Substitutions in a minibinder against a RelE/ParE family toxin

The target was a type II toxin-antitoxin system RelE/ParE family toxin from Alphaproteobacteria.

Target sequence: MPHRVIYQPKAEDDLQKIITYIIERSGSAETAYQYVDRIKVFCDSFVTFPRRGTKRDDLRPGLRITNFERRVTIAFTVVNEIIFIARIFYAGRDVDRYFYEPLNDSEHDG

Starting binder sequence: MEEDFKKLQKLPPEKREDLLAEIFKKYVKVDKEGNIDVETITKFINVLAKKFPGLMELLVSYLHKKYN

A model of the two together, with the target as the first chain:
Amino acid sequence: MPHRVIYQPKAEDDLQKIITYIIERSGSAETAYQYVDRIKVFCDSFVTFPRRGTKRDDLRPGLRITNFERRVTIAFTVVNEIIFIARIFYAGRDVDRYFYEPLNDSEHDG
Amino acid sequence: MEEDFKKLQKLPPEKREDLLAEIFKKYVKVDKEGNIDVETITKFINVLAKKFPGLMELLVSYLHKKYN
């Protein structure tokens, strides 16, 4: 069965930042990539349990947020059994701030 | 949108990906970085899943090639 978890480009950028952070703390690229693998395995579980986490429609329509091991916040949407990973935040960063400030400058579309 | 999916179903499987890409671009908003607009992808997937479920695996494969 094909994977039904799609990481959006911004979530991939988030994972790269997590990798860099863990390398800096641990001195180990292996540790960093193993941690990211565990995040990805956790996200794969959303296929089985797609309604987990807290609905945050106030941030984005259809958005859900859940935590991985307290330090990681995963923002995702579920559309008919397909999981779209929008963001992956590390170390208690302000989730609300990232969703209220557009990444593509002031061009507001909706 | 349904008429576009009907056209897609009529193509031989090996020719469907190019037409799917055209249909996707027509109905689904994507920003400069490739991030998908939730509202338009939701409508797109719901129509496809409800009325053309045999095309769902094609969509999933397309999304993986494009994003993963």

All structures, and all gains, losses and neutral effects described here, were computed rather than measured.

1. The E33Q/N35Q mutant was predicted to gain binding strength over the starting design. In the binder's loop, E33 had only grazed target K10, whereas Q33 packed against it and formed a hydrogen bond. Q35 kept the hydrogen bond from N35 to the target's K10 backbone and also reached its A86 backbone, plausibly through the longer side chain. The pair became the parent sequence.

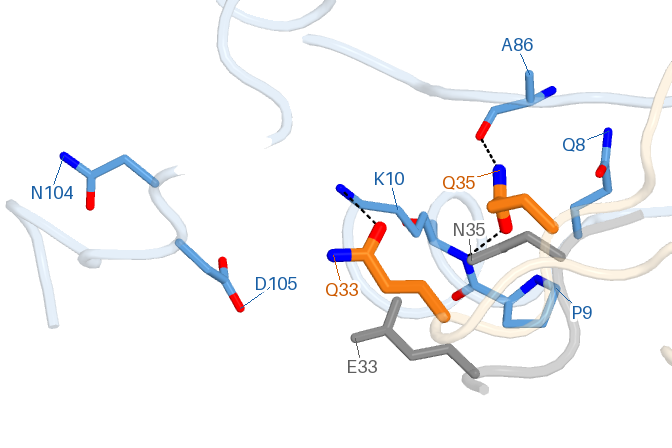
E33Q and N35Q near target Q8, P9, K10 and A86, with old side chains gray, new ones orange and target residues blue. Throughout, dashed lines are the polar contacts of just the one model drawn; a bond that most other predictions lack is treated as absent in the text.

2. By the model's reckoning, T42E/S61K bound about as well as the parent sequence, which was retained. In helix 3, E42 lay against target V79 as threonine had. Position 61, in helix 4, made no lasting target contact with either side chain, which may explain why a charge was tolerated there.

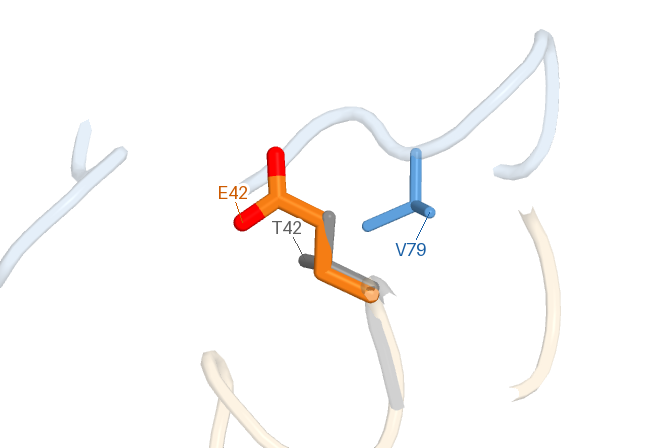
T42E beside target V79.

3. M56E/H64V weakened predicted binding and was dropped. In helix 4, H64 had packed on target H3 and I6 and hydrogen-bonded to the H3 backbone. Valine, whose side chain cannot hydrogen-bond, only brushed target I6. E56 gained a bond to target N80, which methionine had scarcely touched, but this apparently did not compensate.

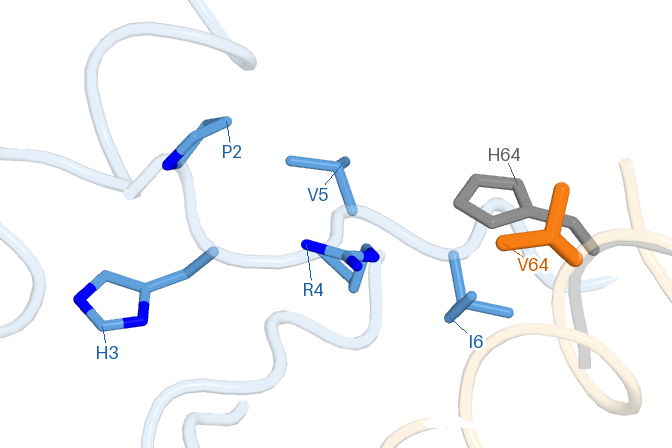
H64V beside target P2 through I6.

4. The V38F/V60L change helped binding in the model and was carried into the parent sequence. In helix 3, F38 extended valine's contact with target T77 to P61, G62 and V79. In helix 4, L60 kept target R4 and I82 and added P2. Both larger hydrophobic side chains seemed to cover surface that valine could not reach, though their contributions were not separated.

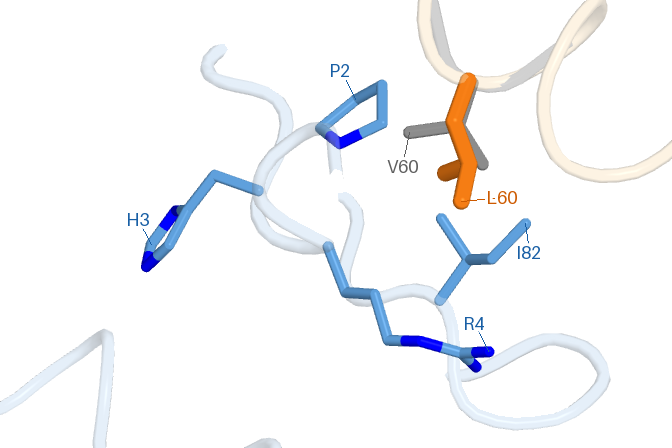
V60L with target P2, H3, R4 and I82.

5. The interaction made by G34M/Q35H was computed to lose much strength against the parent sequence, and the mutant was rejected. M34 packed on target P9, which glycine had hardly reached. H35 rested on target A86 and R87 but lacked glutamine's backbone hydrogen bonds. Either that loss or the removal of a flexible loop glycine could have been responsible.

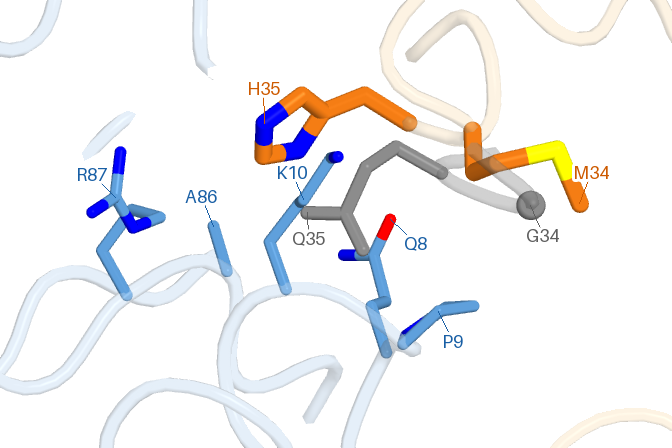
G34M and Q35H near target P9, K10, A86 and R87.

6. In the model, I45V/L63M was about as good a binder as the parent sequence and was not adopted. The shorter V45, in helix 3, kept target V79, N80 and I82 but lost F84. M63, in helix 4, kept target I6 and F84 and added I82. Both remained hydrophobic, probably enough to preserve the cover over these strand residues.

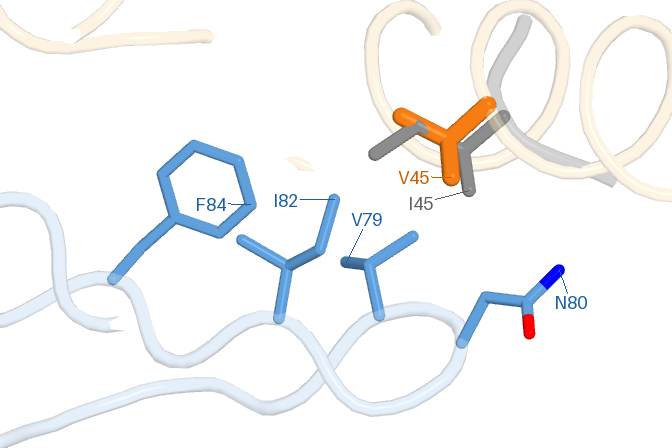
I45V with target V79, N80, I82 and F84.

7. F38Y/S61D was predicted to weaken binding and was set aside. Y38 packed on the same target residues as phenylalanine, and D61 made no persistent contact, although binder L60 lost target P2. The added hydroxyl may have been awkward to bury, but the contacts did not clearly explain the decline.

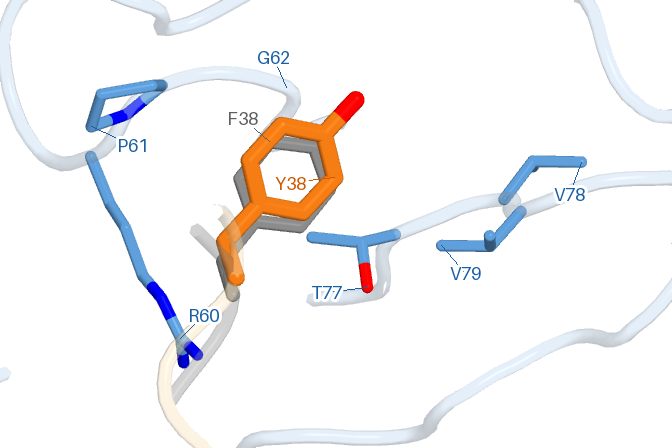
F38Y near target P61, G62, T77 and V79.

8. The F38L/T42R change hurt modelled binding severely and was discarded. L38 kept target T77 but traded P61, G62 and V79 for R60 and F84. R42 still packed on target V79. The lost ring was the likelier cause, although the new positive charge could not be excluded.

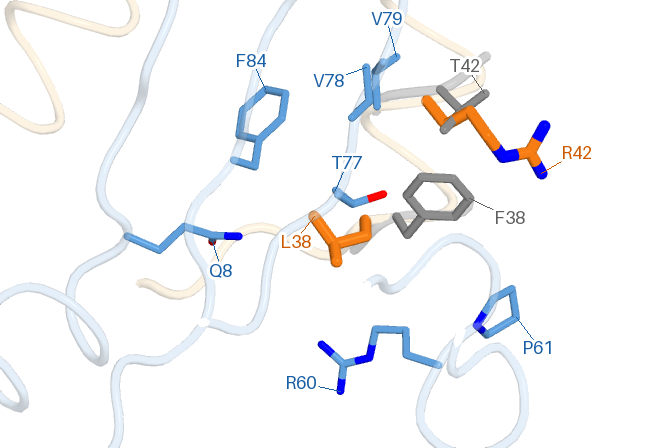
F38L and T42R near target R60, P61, T77, V79 and F84.

9. The interaction made by H64N gained predicted strength, and this mutant became the parent sequence. Asparagine kept the hydrogen bond to the target's H3 backbone while giving up packing on its I6. The binder's terminal N68 now packed on that isoleucine and hydrogen-bonded to the backbone of target V5. The smaller residue may have let the binder's end settle against this strand.

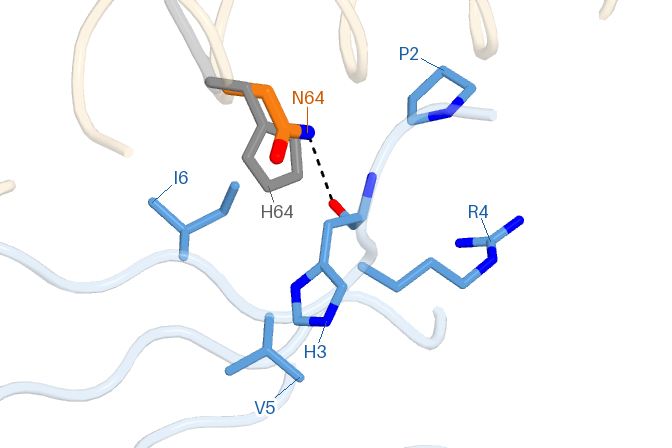
H64N beside target H3, V5 and I6.

10. By the model's reckoning, Q35V/N64Y was a much weaker binder than the parent sequence and was not kept. Both substitutions replaced amides that had bonded to the target backbone. V35 barely reached target Q8 and A86, Y64 only packed on target H3, and binder N68 lost its bond to target Y7. The simultaneous loss of polar anchors was a plausible cause.

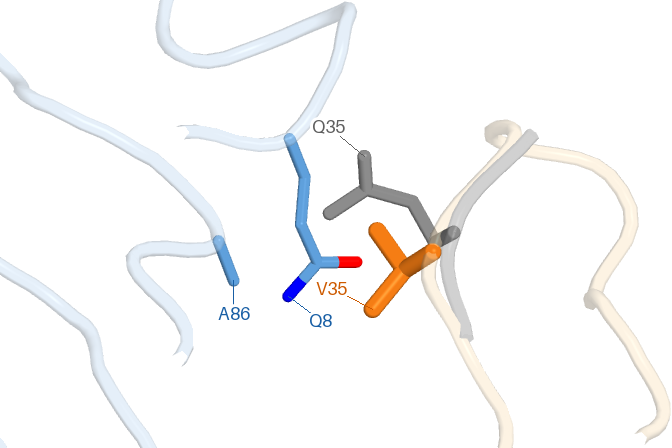
Q35V near target Q8 and A86, with the old binder overlaid on the new pose.

11. Q35Y/I36S sharply weakened predicted binding and was rejected. Y35 packed broadly, including on target K10, R60 and F99, but lacked glutamine's hydrogen bonds. S36 lost isoleucine's backbone bond to target Q8 and its packing on Q8 and F84. A new salt bridge from binder D31 to target R60 apparently could not offset these losses.

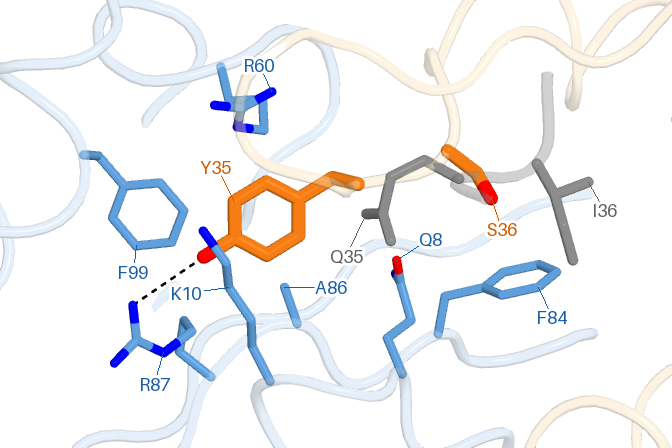
Q35Y and I36S near target Q8, K10, R60, F84 and F99.

12. The L63K change was computed to hurt binding badly, so leucine stayed. Lysine kept target I6 but lost F84, and in the binder's loop Q35 lost its hold on target K10. Since methionine had been tolerated in mutant 6, the likely problem was a charge on a hydrophobic patch.

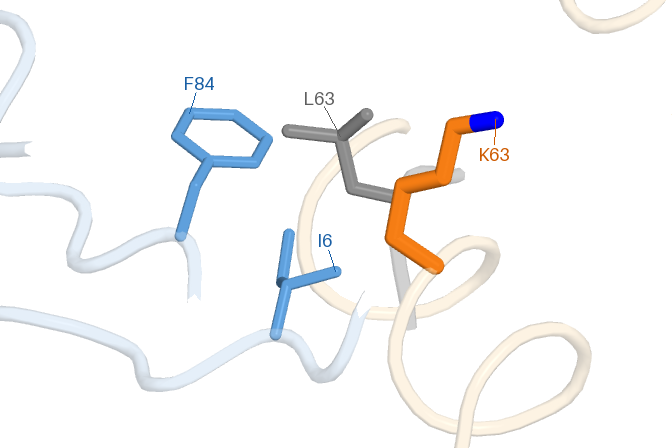
L63K with target I6 and F84.

13. The modelled interaction of I36Y lost considerable strength against the parent sequence, and isoleucine was kept. Tyrosine preserved the backbone bond to target Q8 and the packing on Q8 and F84, while binder N68 lost target I6. The bulky ring may have fitted poorly, but the contacts did not account for so large a drop.

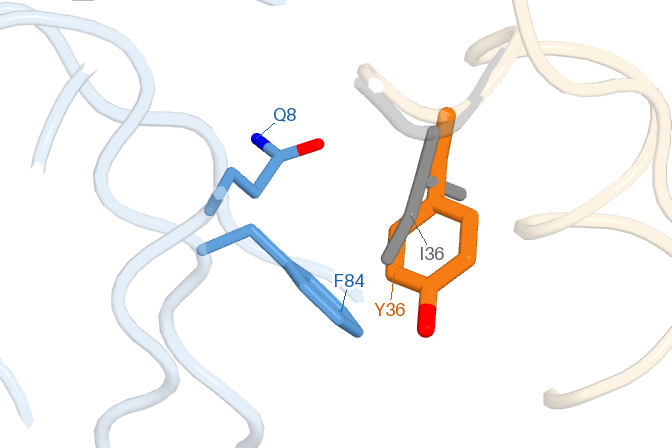
I36Y with target Q8 and F84.

14. The model judged N68K a weaker binder than the parent sequence, and it was dropped. Lysine lay against target E12 but gave up asparagine's packing on target I6 and its hydrogen bonds to the V5 and Y7 backbones. A short amide, able to both donate and accept hydrogen bonds, seemed better suited to this strand.

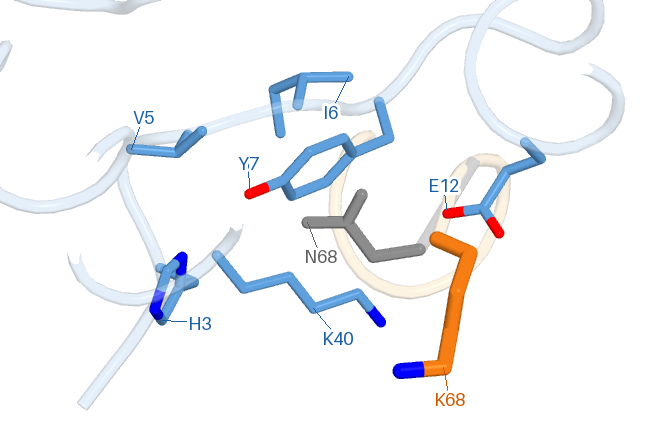
N68K near target V5, I6, Y7 and E12.

15. L60R greatly weakened computed binding and was discarded. Of leucine's packing on target P2, R4 and I82, arginine kept only I82, and it brought a positive charge close to R4. Binder F38 also lost target P61, G62 and V79, suggesting that repulsion had disturbed the wider interface.

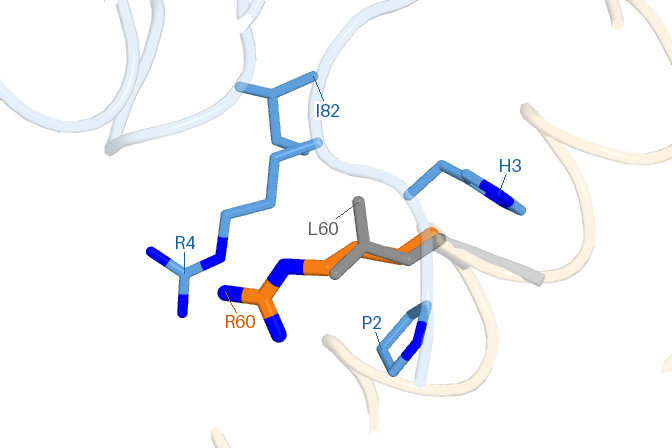
L60R with target P2, R4 and I82.

16. The I41K/L63V change was predicted to hurt binding heavily and was not retained. I41, in helix 3, and L63 had both packed on target F84. The mutant could not be placed reliably on the target, so its contacts were unknown. A buried charge, a shortened side chain or both may have undermined this patch.

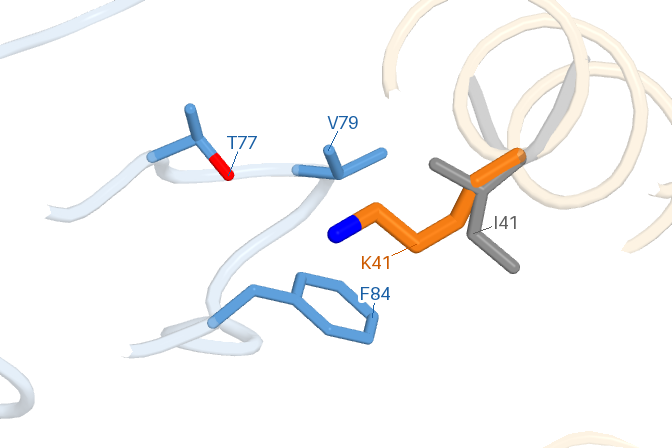
I41K near target T77, V79 and F84, with the mutant overlaid on the earlier pose.

17. The interaction made by F38L/I41M was expected to be far weaker than that of the parent sequence, which stood. M41 still packed on target F84, while L38 again lost target P61, G62 and V79. The resemblance to mutant 8 pointed to the missing ring, though F38L was never tested alone.

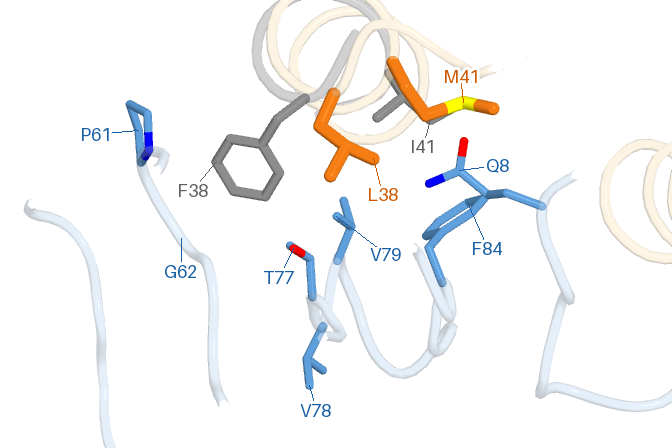
F38L and I41M near target P61, G62, T77, V79 and F84.

18. By the model's reckoning, Q35L/T42Y roughly matched the parent sequence and did not replace it. L35 exchanged glutamine's hydrogen bonds for packing on target K10, R60 and A86, and Y42 only skimmed target V79. Binder D31 gained a salt bridge to target R60, and binder Q33 bonded to target R60 and F99. The hydrogen bonds at position 35 therefore appeared replaceable.

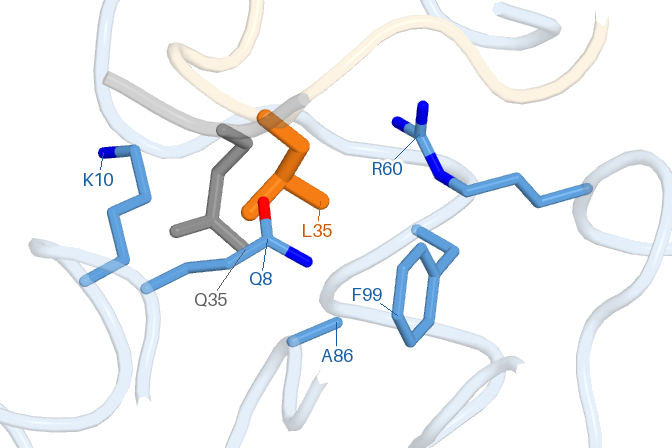
Q35L near target K10, R60 and A86, with the old binder overlaid on the new pose.

The best design was mutant 9, carrying E33Q, N35Q, V38F, V60L and H64N. It was predicted to bind far better than the starting design, with a confidently modelled interface.

Final binder sequence: MEEDFKKLQKLPPEKREDLLAEIFKKYVKVDKQGQIDFETITKFINVLAKKFPGLMELLLSYLNKKYN

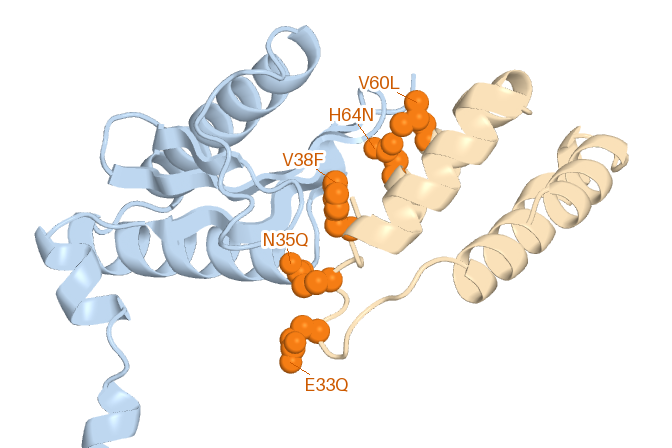
The final complex, with the target pale blue, the binder pale orange and side chains that differ from the start as orange spheres.

The predictions favored hydrophobic cover over the target's I6, T77, V79, I82 and F84. On the binder, this meant isoleucine at 36 and 41, phenylalanine at 38 to reach target P61 and G62, leucine at 60, and leucine or methionine at 63. Binder I45 and Y67 completed the surface; valine was tolerated at 45, and 67 was never varied.

Around that patch, the predictions favored amides bonded to the target backbone: binder N64 to target H3, binder N68 to target V5 and Y7, and binder Q35 to target K10 and A86, supported by binder Q33. Leucine was a workable alternative at 35, and binder position 42 accepted glutamate or tyrosine, each within a paired substitution.

The clearest things to avoid in the binder were arginine at 60, lysine at 63 or 68, and tyrosine at 36. Evidence from paired substitutions also argued against replacing F38, putting serine at 36 or lysine at 41, and using valine or tyrosine at 64.